A phenylalanine just past the end of a helix is the most distinctive residue of this site on YneJ, a transcriptional regulator from Gammaproteobacteria. The starting design, an 85-residue minibinder, gathers both hydrophobic and charged side chains around its ring.

Target sequence: MDLTQLEMFNAVAEAGSITQAAAKVHRVPSNLTTRLRQLETELGVDLFIRENQRLRLSPAGHNFYAIANKFSR

Starting binder: ESPRELLKMKISPEEQEYLPEFEKELKKETGINFKAEPEEDPDTGNLYLILTPGEEDEEKLKNNPEARLTAKFIAIFLMERMVNQ

Here is the predicted structure of the unmutated complex.
Amino acid sequence: MDLTQLEMFNAVAEAGSITQAAAKVHRVPSNLTTRLRQLETELGVDLFIRENQRLRLSPAGHNFYAIANKFSR
Amino acid sequence: ESPRELLKMKISPEEQEYLPEFEKELKKETGINFKAEPEEDPDTGNLYLILTPGEEDEEKLKNNPEARLTAKFIAIFLMERMVNQ
Repeated sequence: MDLTQLEMFNAVAEAGSITQAAAKVHRVPSNLTTRLRQLETELGVDLFIRENQRLRLSPAGHNFYAIANKFSR
Repeated sequence: ESPRELLKMKISPEEQEYLPEFEKELKKETGINFKAEPEEDPDTGNLYLILTPGEEDEEKLKNNPEARLTAKFIAIFLMERMVNQ
């Protein structure tokens, strides 16, 4: 896992949308989707779920986000 | 691969140098004694960290997927932080 994957994760978590997050991090949406899938595969857990046509953090995603922020200093 | 293995993650030679301190800090953050050992894949040359709970602490993680996941995330971010400081 690298810092670029964390930036992509944070962008999607905050935007709730692959398209909006991809624009924020200057990537094509399909590239962002692929990189997030790779992250979830490495972790062995889904970090996002679909809810009402948006992406939201799963319970594991909330856990990951909280721990990432703890160590971002 | 092993059922007792918490995490197998690719690391750099630089990250390998931090393993003794990483092991100490991970115990501090999780309350669990983990053994952090390097393993090289002979086919690719990739270097991996193998993280295994000590036998005395295995009960804390046994059949507790939430605790295992939390410890996994802590290990990943702790290594990232130590190398990038």

That phenylalanine is target F71. The binder's third helix covers it and a hydrophobic patch including target L43, F64 and I67, while binder E29, on the first helix, forms a salt bridge with target K70. All structures and outcomes here come from a structural model, so they are plausible predictions that no measurement has checked. Each variant is compared with the parent sequence, the best design up to that point.

R81Y leaves predicted binding about the same. Arginine and tyrosine both rest against target F71 from this third-helix position, so either seems an adequate partner for the ring. The swap is not kept.

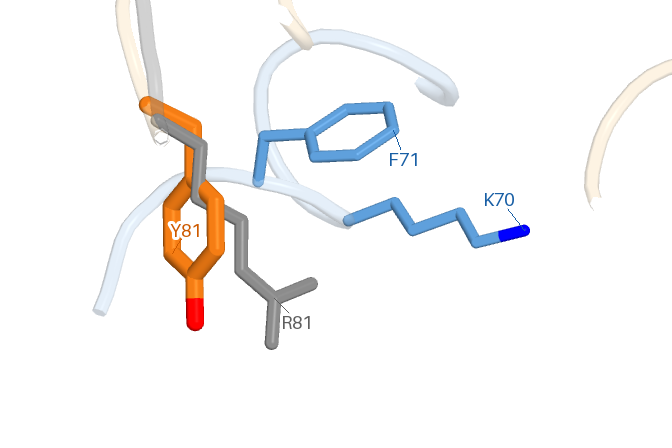
Binder swap R81Y beside target K70 and F71, with the old side chain gray, the new one orange and target residues blue. Dashes in these pictures mark polar contacts in a single prediction; the discussion ignores those that don't recur across predictions.

E80M/R81A is neither favored nor disfavored by the calculation. Binder E80 only grazes target M1 and L3, whereas methionine settles against both, plus D2 and L6. Alanine at 81 still reaches target F71. The added contact brings no net gain, and the parent sequence stands.

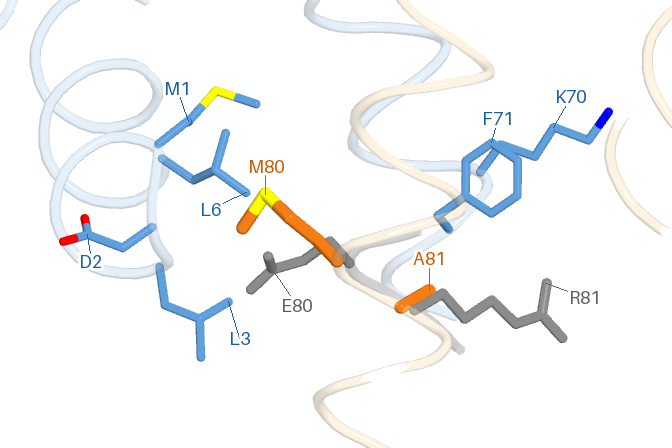
E80M/R81A with target M1, D2, L3, L6, K70 and F71.

T70M/F73T/I74T/I76F is predicted to bind far more weakly and is dropped. In the parent sequence, T70 hydrogen-bonds to target N63, F73 and I74 cover the patch around target I67, and I76 touches target M1. The variant cannot be placed reliably. Small, polar threonines probably cover the patch poorly, though no single swap can be blamed.

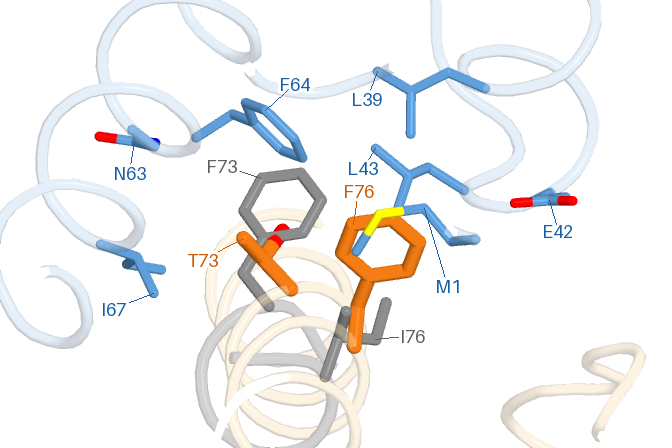
F73T and I76F among target M1, L43, N63, F64 and I67.

E29G/I74R is expected to hurt badly. It removes the salt bridge to target K70 and puts a charge where isoleucine meets target I67 and F71. Either change could explain why no dependable binding arrangement emerges, and neither is kept.

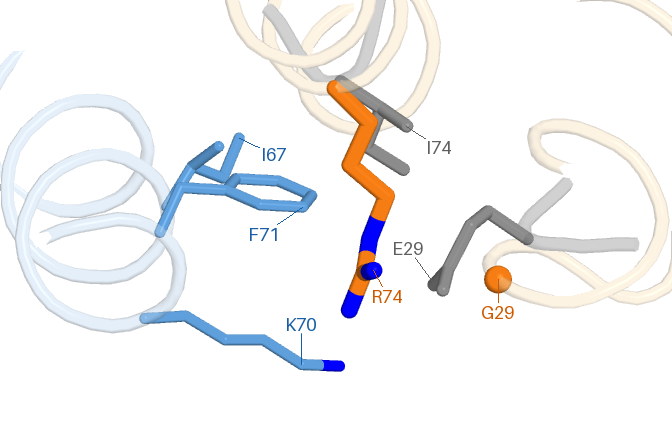
E29G/I74R near target I67, K70 and F71.

With K72A/F77L, affinity is expected to fall sharply, so the parent sequence stays. Binder K72 donates a hydrogen bond to the backbone of target L43, which alanine's side chain cannot do, and binder F77 lies among target M1, L6, F64, I67, A68 and F71. The variant's position is uncertain, and the two effects cannot be separated.

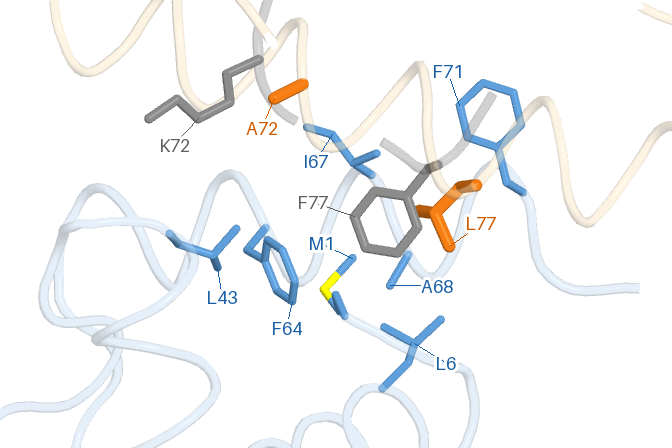
K72A/F77L with target M1, L6, L43, F64, I67, A68 and F71.

L69F is strongly disfavored by the calculation and is discarded. The third-helix leucine fits against target V45 and A60, but with phenylalanine the model finds no convincing placement. A larger, rigid ring may not fit there.

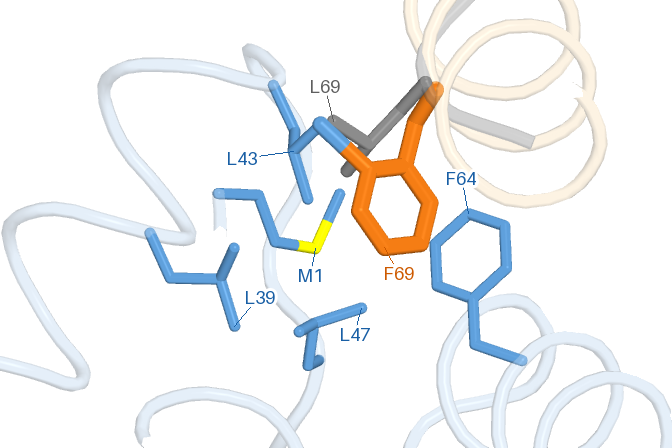
L69F near target M1, L39, L43, L47 and F64, with the old binder laid onto the new pose.

M79F makes no appreciable difference to predicted affinity. Neither side chain holds a lasting contact with the target from this third-helix position, and methionine stays.

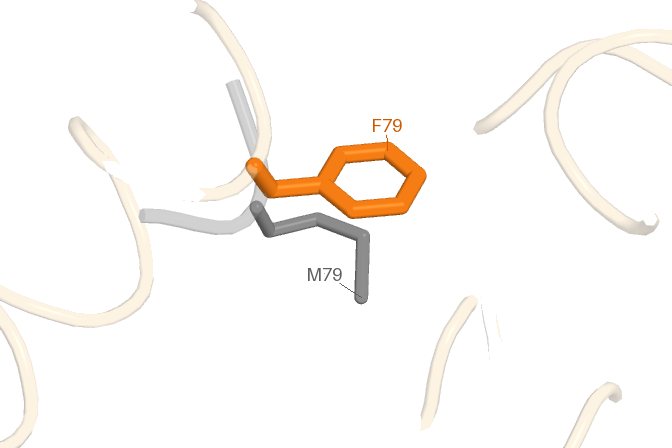
M79F, with no target residue close enough to be drawn.

E37T/F77G is predicted to bind much more tightly and becomes the parent sequence. Binder position 37, on the second strand, has no stable target contact before or after. Glycine at 77 merely brushes target A68 and F71, and the binder shifts, giving up contacts with target A60 and the T70 hydrogen bond to target N63. In exchange, its first strand engages: binder M9 meets target M1 and L3, and binder K10 pairs its backbone with that of M1. Removing the ring plausibly makes room for this arrangement, although F77G is not tested alone. A side chain with extensive contacts can still be dispensable.

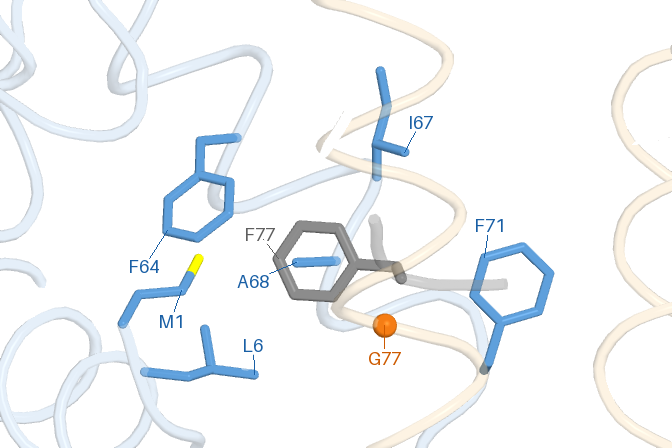
F77G with target M1, L6, F64, I67, A68 and F71.

L78I is expected to enhance affinity and is carried forward. Isoleucine, branched closer to the backbone, touches target F71 less than leucine does. The binder shifts again: its M9 and K10 leave the target's N-terminus and, with binder L7, engage target E42. These exchanges do not clearly explain the gain.

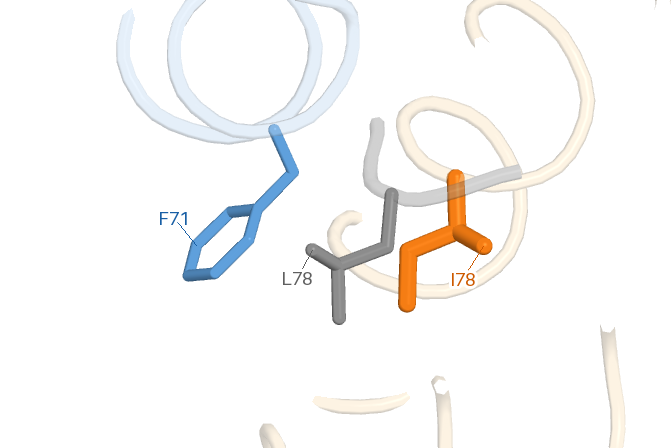
L78I beside target F71.

K8R/M9I/E80A/R81Y is predicted to strengthen binding, and all four swaps enter the parent sequence. The first strand moves back from target E42: binder R8 and K10 form backbone hydrogen bonds with target M1, and binder I9 lies against target M1 and L3. The salt bridge to target K70 returns. Alanine at 80 loses a hydrogen bond to target T4 but removes a negative charge near target E7, which may relieve repulsion. Tyrosine at 81 trades hydrogen bonds to the backbone of target F71 and R73 for packing against F71. R81Y alone was neutral in the starting design, and here the credit belongs to the group.

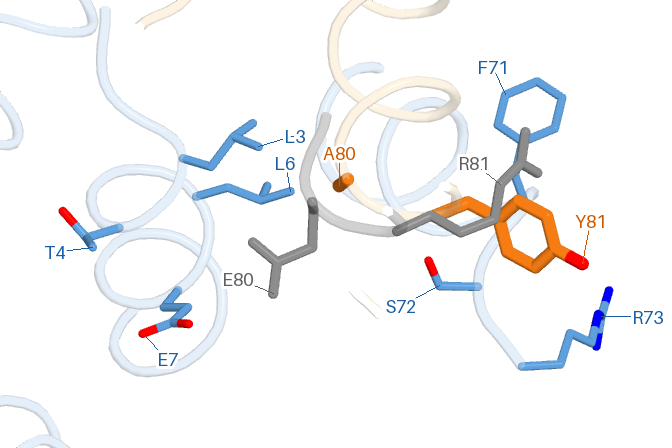
E80A and R81Y with target L3, T4, L6, E7, F71, S72 and R73.

R8V/E29V is expected to reduce affinity and is set aside. Valine at 8 keeps the backbone hydrogen bond to target M1. Valine at 29 still touches target F71 but cannot pair with target K70, making the lost salt bridge a likely cause, though binder F73 also slips off target L43.

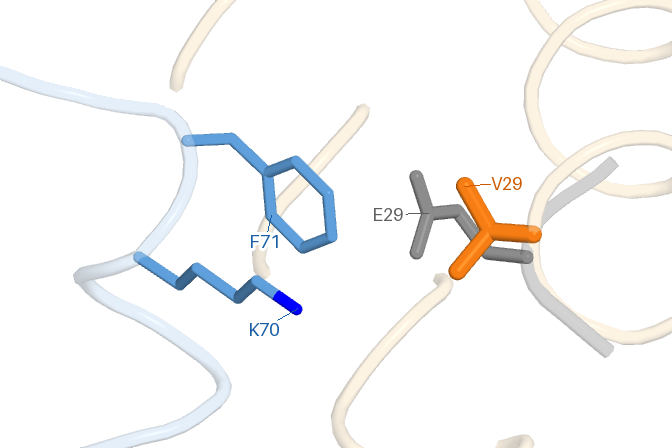
E29V beside target K70 and F71.

For K10R, the calculation shows no real preference, and lysine stays. Both residues lie against target D2 and hydrogen-bond to target M1 through the backbone, so the swap preserves both charge and contacts.

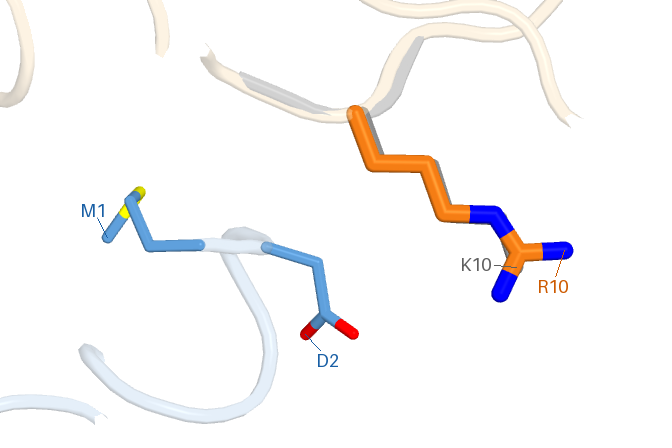
K10R with target M1 and D2.

L69K/M79W is predicted to weaken binding greatly and is not adopted. Lysine brings a charge to the hydrophobic contact with target V45, and tryptophan adds bulk where methionine only skims target L3. No trustworthy complex results. Together with L69F, this suggests that binder position 69 is sensitive, although the tryptophan may contribute.

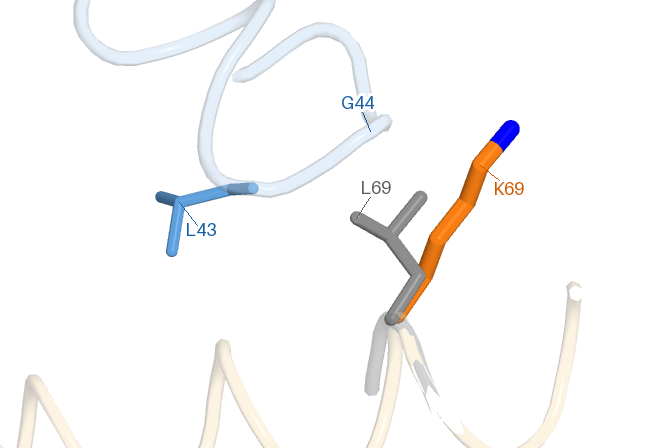
L69K near target L43 and G44, with the old binder laid onto the new pose.

Y48T/K72G/I76W/V83I is heavily disfavored by the calculation, leaving the parent sequence in place. Tryptophan at 76 extends its reach to target L39 and L43, but glycine at 72 loses the hydrogen bond to L43 and may loosen the helix. Binder positions 9 and 83 both let go of target L3, and position 48, on the third strand, loses a faint contact with target M1. These losses apparently outweigh any benefit from the larger ring.

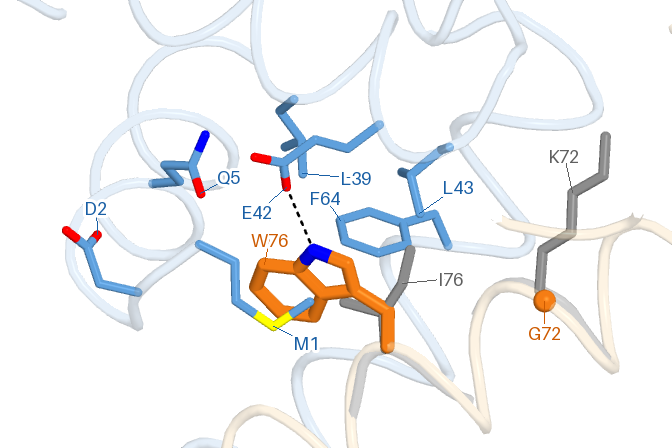
K72G and I76W among target M1, L39, E42, L43 and F64, with the old binder laid onto the new pose.

L7A/I9M/G77F/I78L is predicted to bind much more weakly and is rejected. The restored phenylalanine regains most of its original contacts, binder T70 again bonds to target N63, and position 78 stays against target F71. However, the binder shifts, and its residues 7 to 10 lose their hold on the target's N-terminus. This fits the idea that bulk at 77 competes with strand pairing, though the strand swaps could also be responsible.

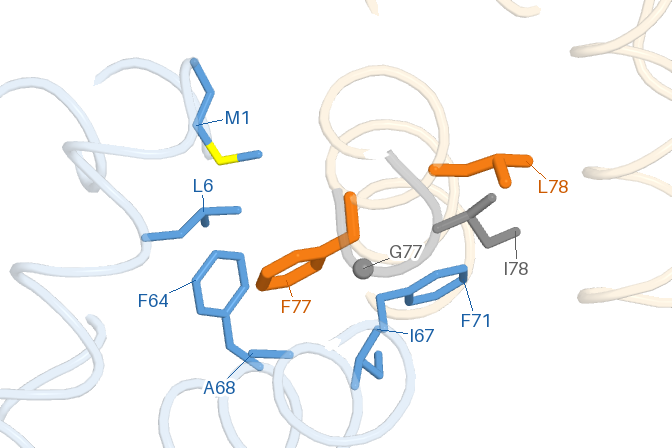
G77F and I78L with target M1, L6, F64, I67, A68 and F71.

M79F, now in a different parent sequence, is expected neither to help nor to hurt. The ring and binder A80 both gain contact with target L3 while binder V83 loses it, perhaps an even trade. The swap is not retained.

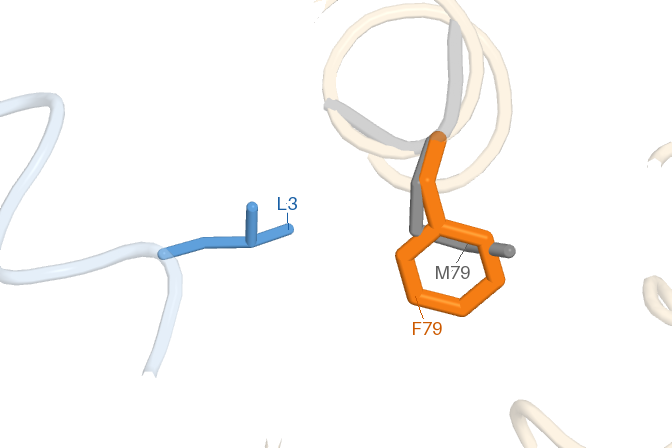
M79F beside target L3.

The best design overall carries K8R/M9I/E37T/F77G/L78I/E80A/R81Y. Its interface is modelled with confidence, and it is predicted to bind far more tightly than the starting design.

Final binder: ESPRELLRIKISPEEQEYLPEFEKELKKETGINFKATPEEDPDTGNLYLILTPGEEDEEKLKNNPEARLTAKFIAIGIMAYMVNQ

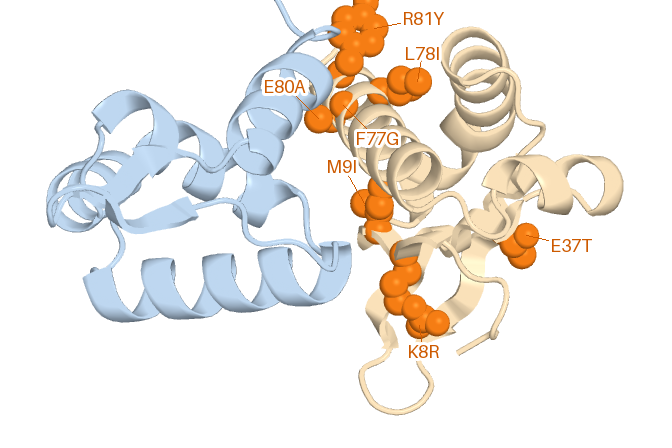
The final complex, with the target pale blue, the binder pale orange and side chains that differ from the start as orange spheres.

The predictions favor a binder that holds both the target's hydrophobic patch and its N-terminus. On the binder's third helix, that means leucine at 69 against target V45, hydrophobic F73, I74 and I76 over the patch, and I78 and Y81 against target F71. Binder E29 supplies an acid for target K70, and binder K72 a hydrogen-bond donor for the backbone of target L43. On the first strand, positions 8 and 10 pair with target M1 through their backbones, with lysine or arginine equally acceptable at 10. Hydrophobic binder I9, joined by V83 from the helix, covers target L3.

The favored designs keep binder position 77 tiny, and the best also has a small, uncharged residue at 80, although both swaps arrived with others. The calculation argues against phenylalanine at 69. Less directly, it argues against charge at 69 or 74, small polar residues at 73 and 74, removing E29 or K72, and bulk that gains local contacts at the expense of the strand pairing.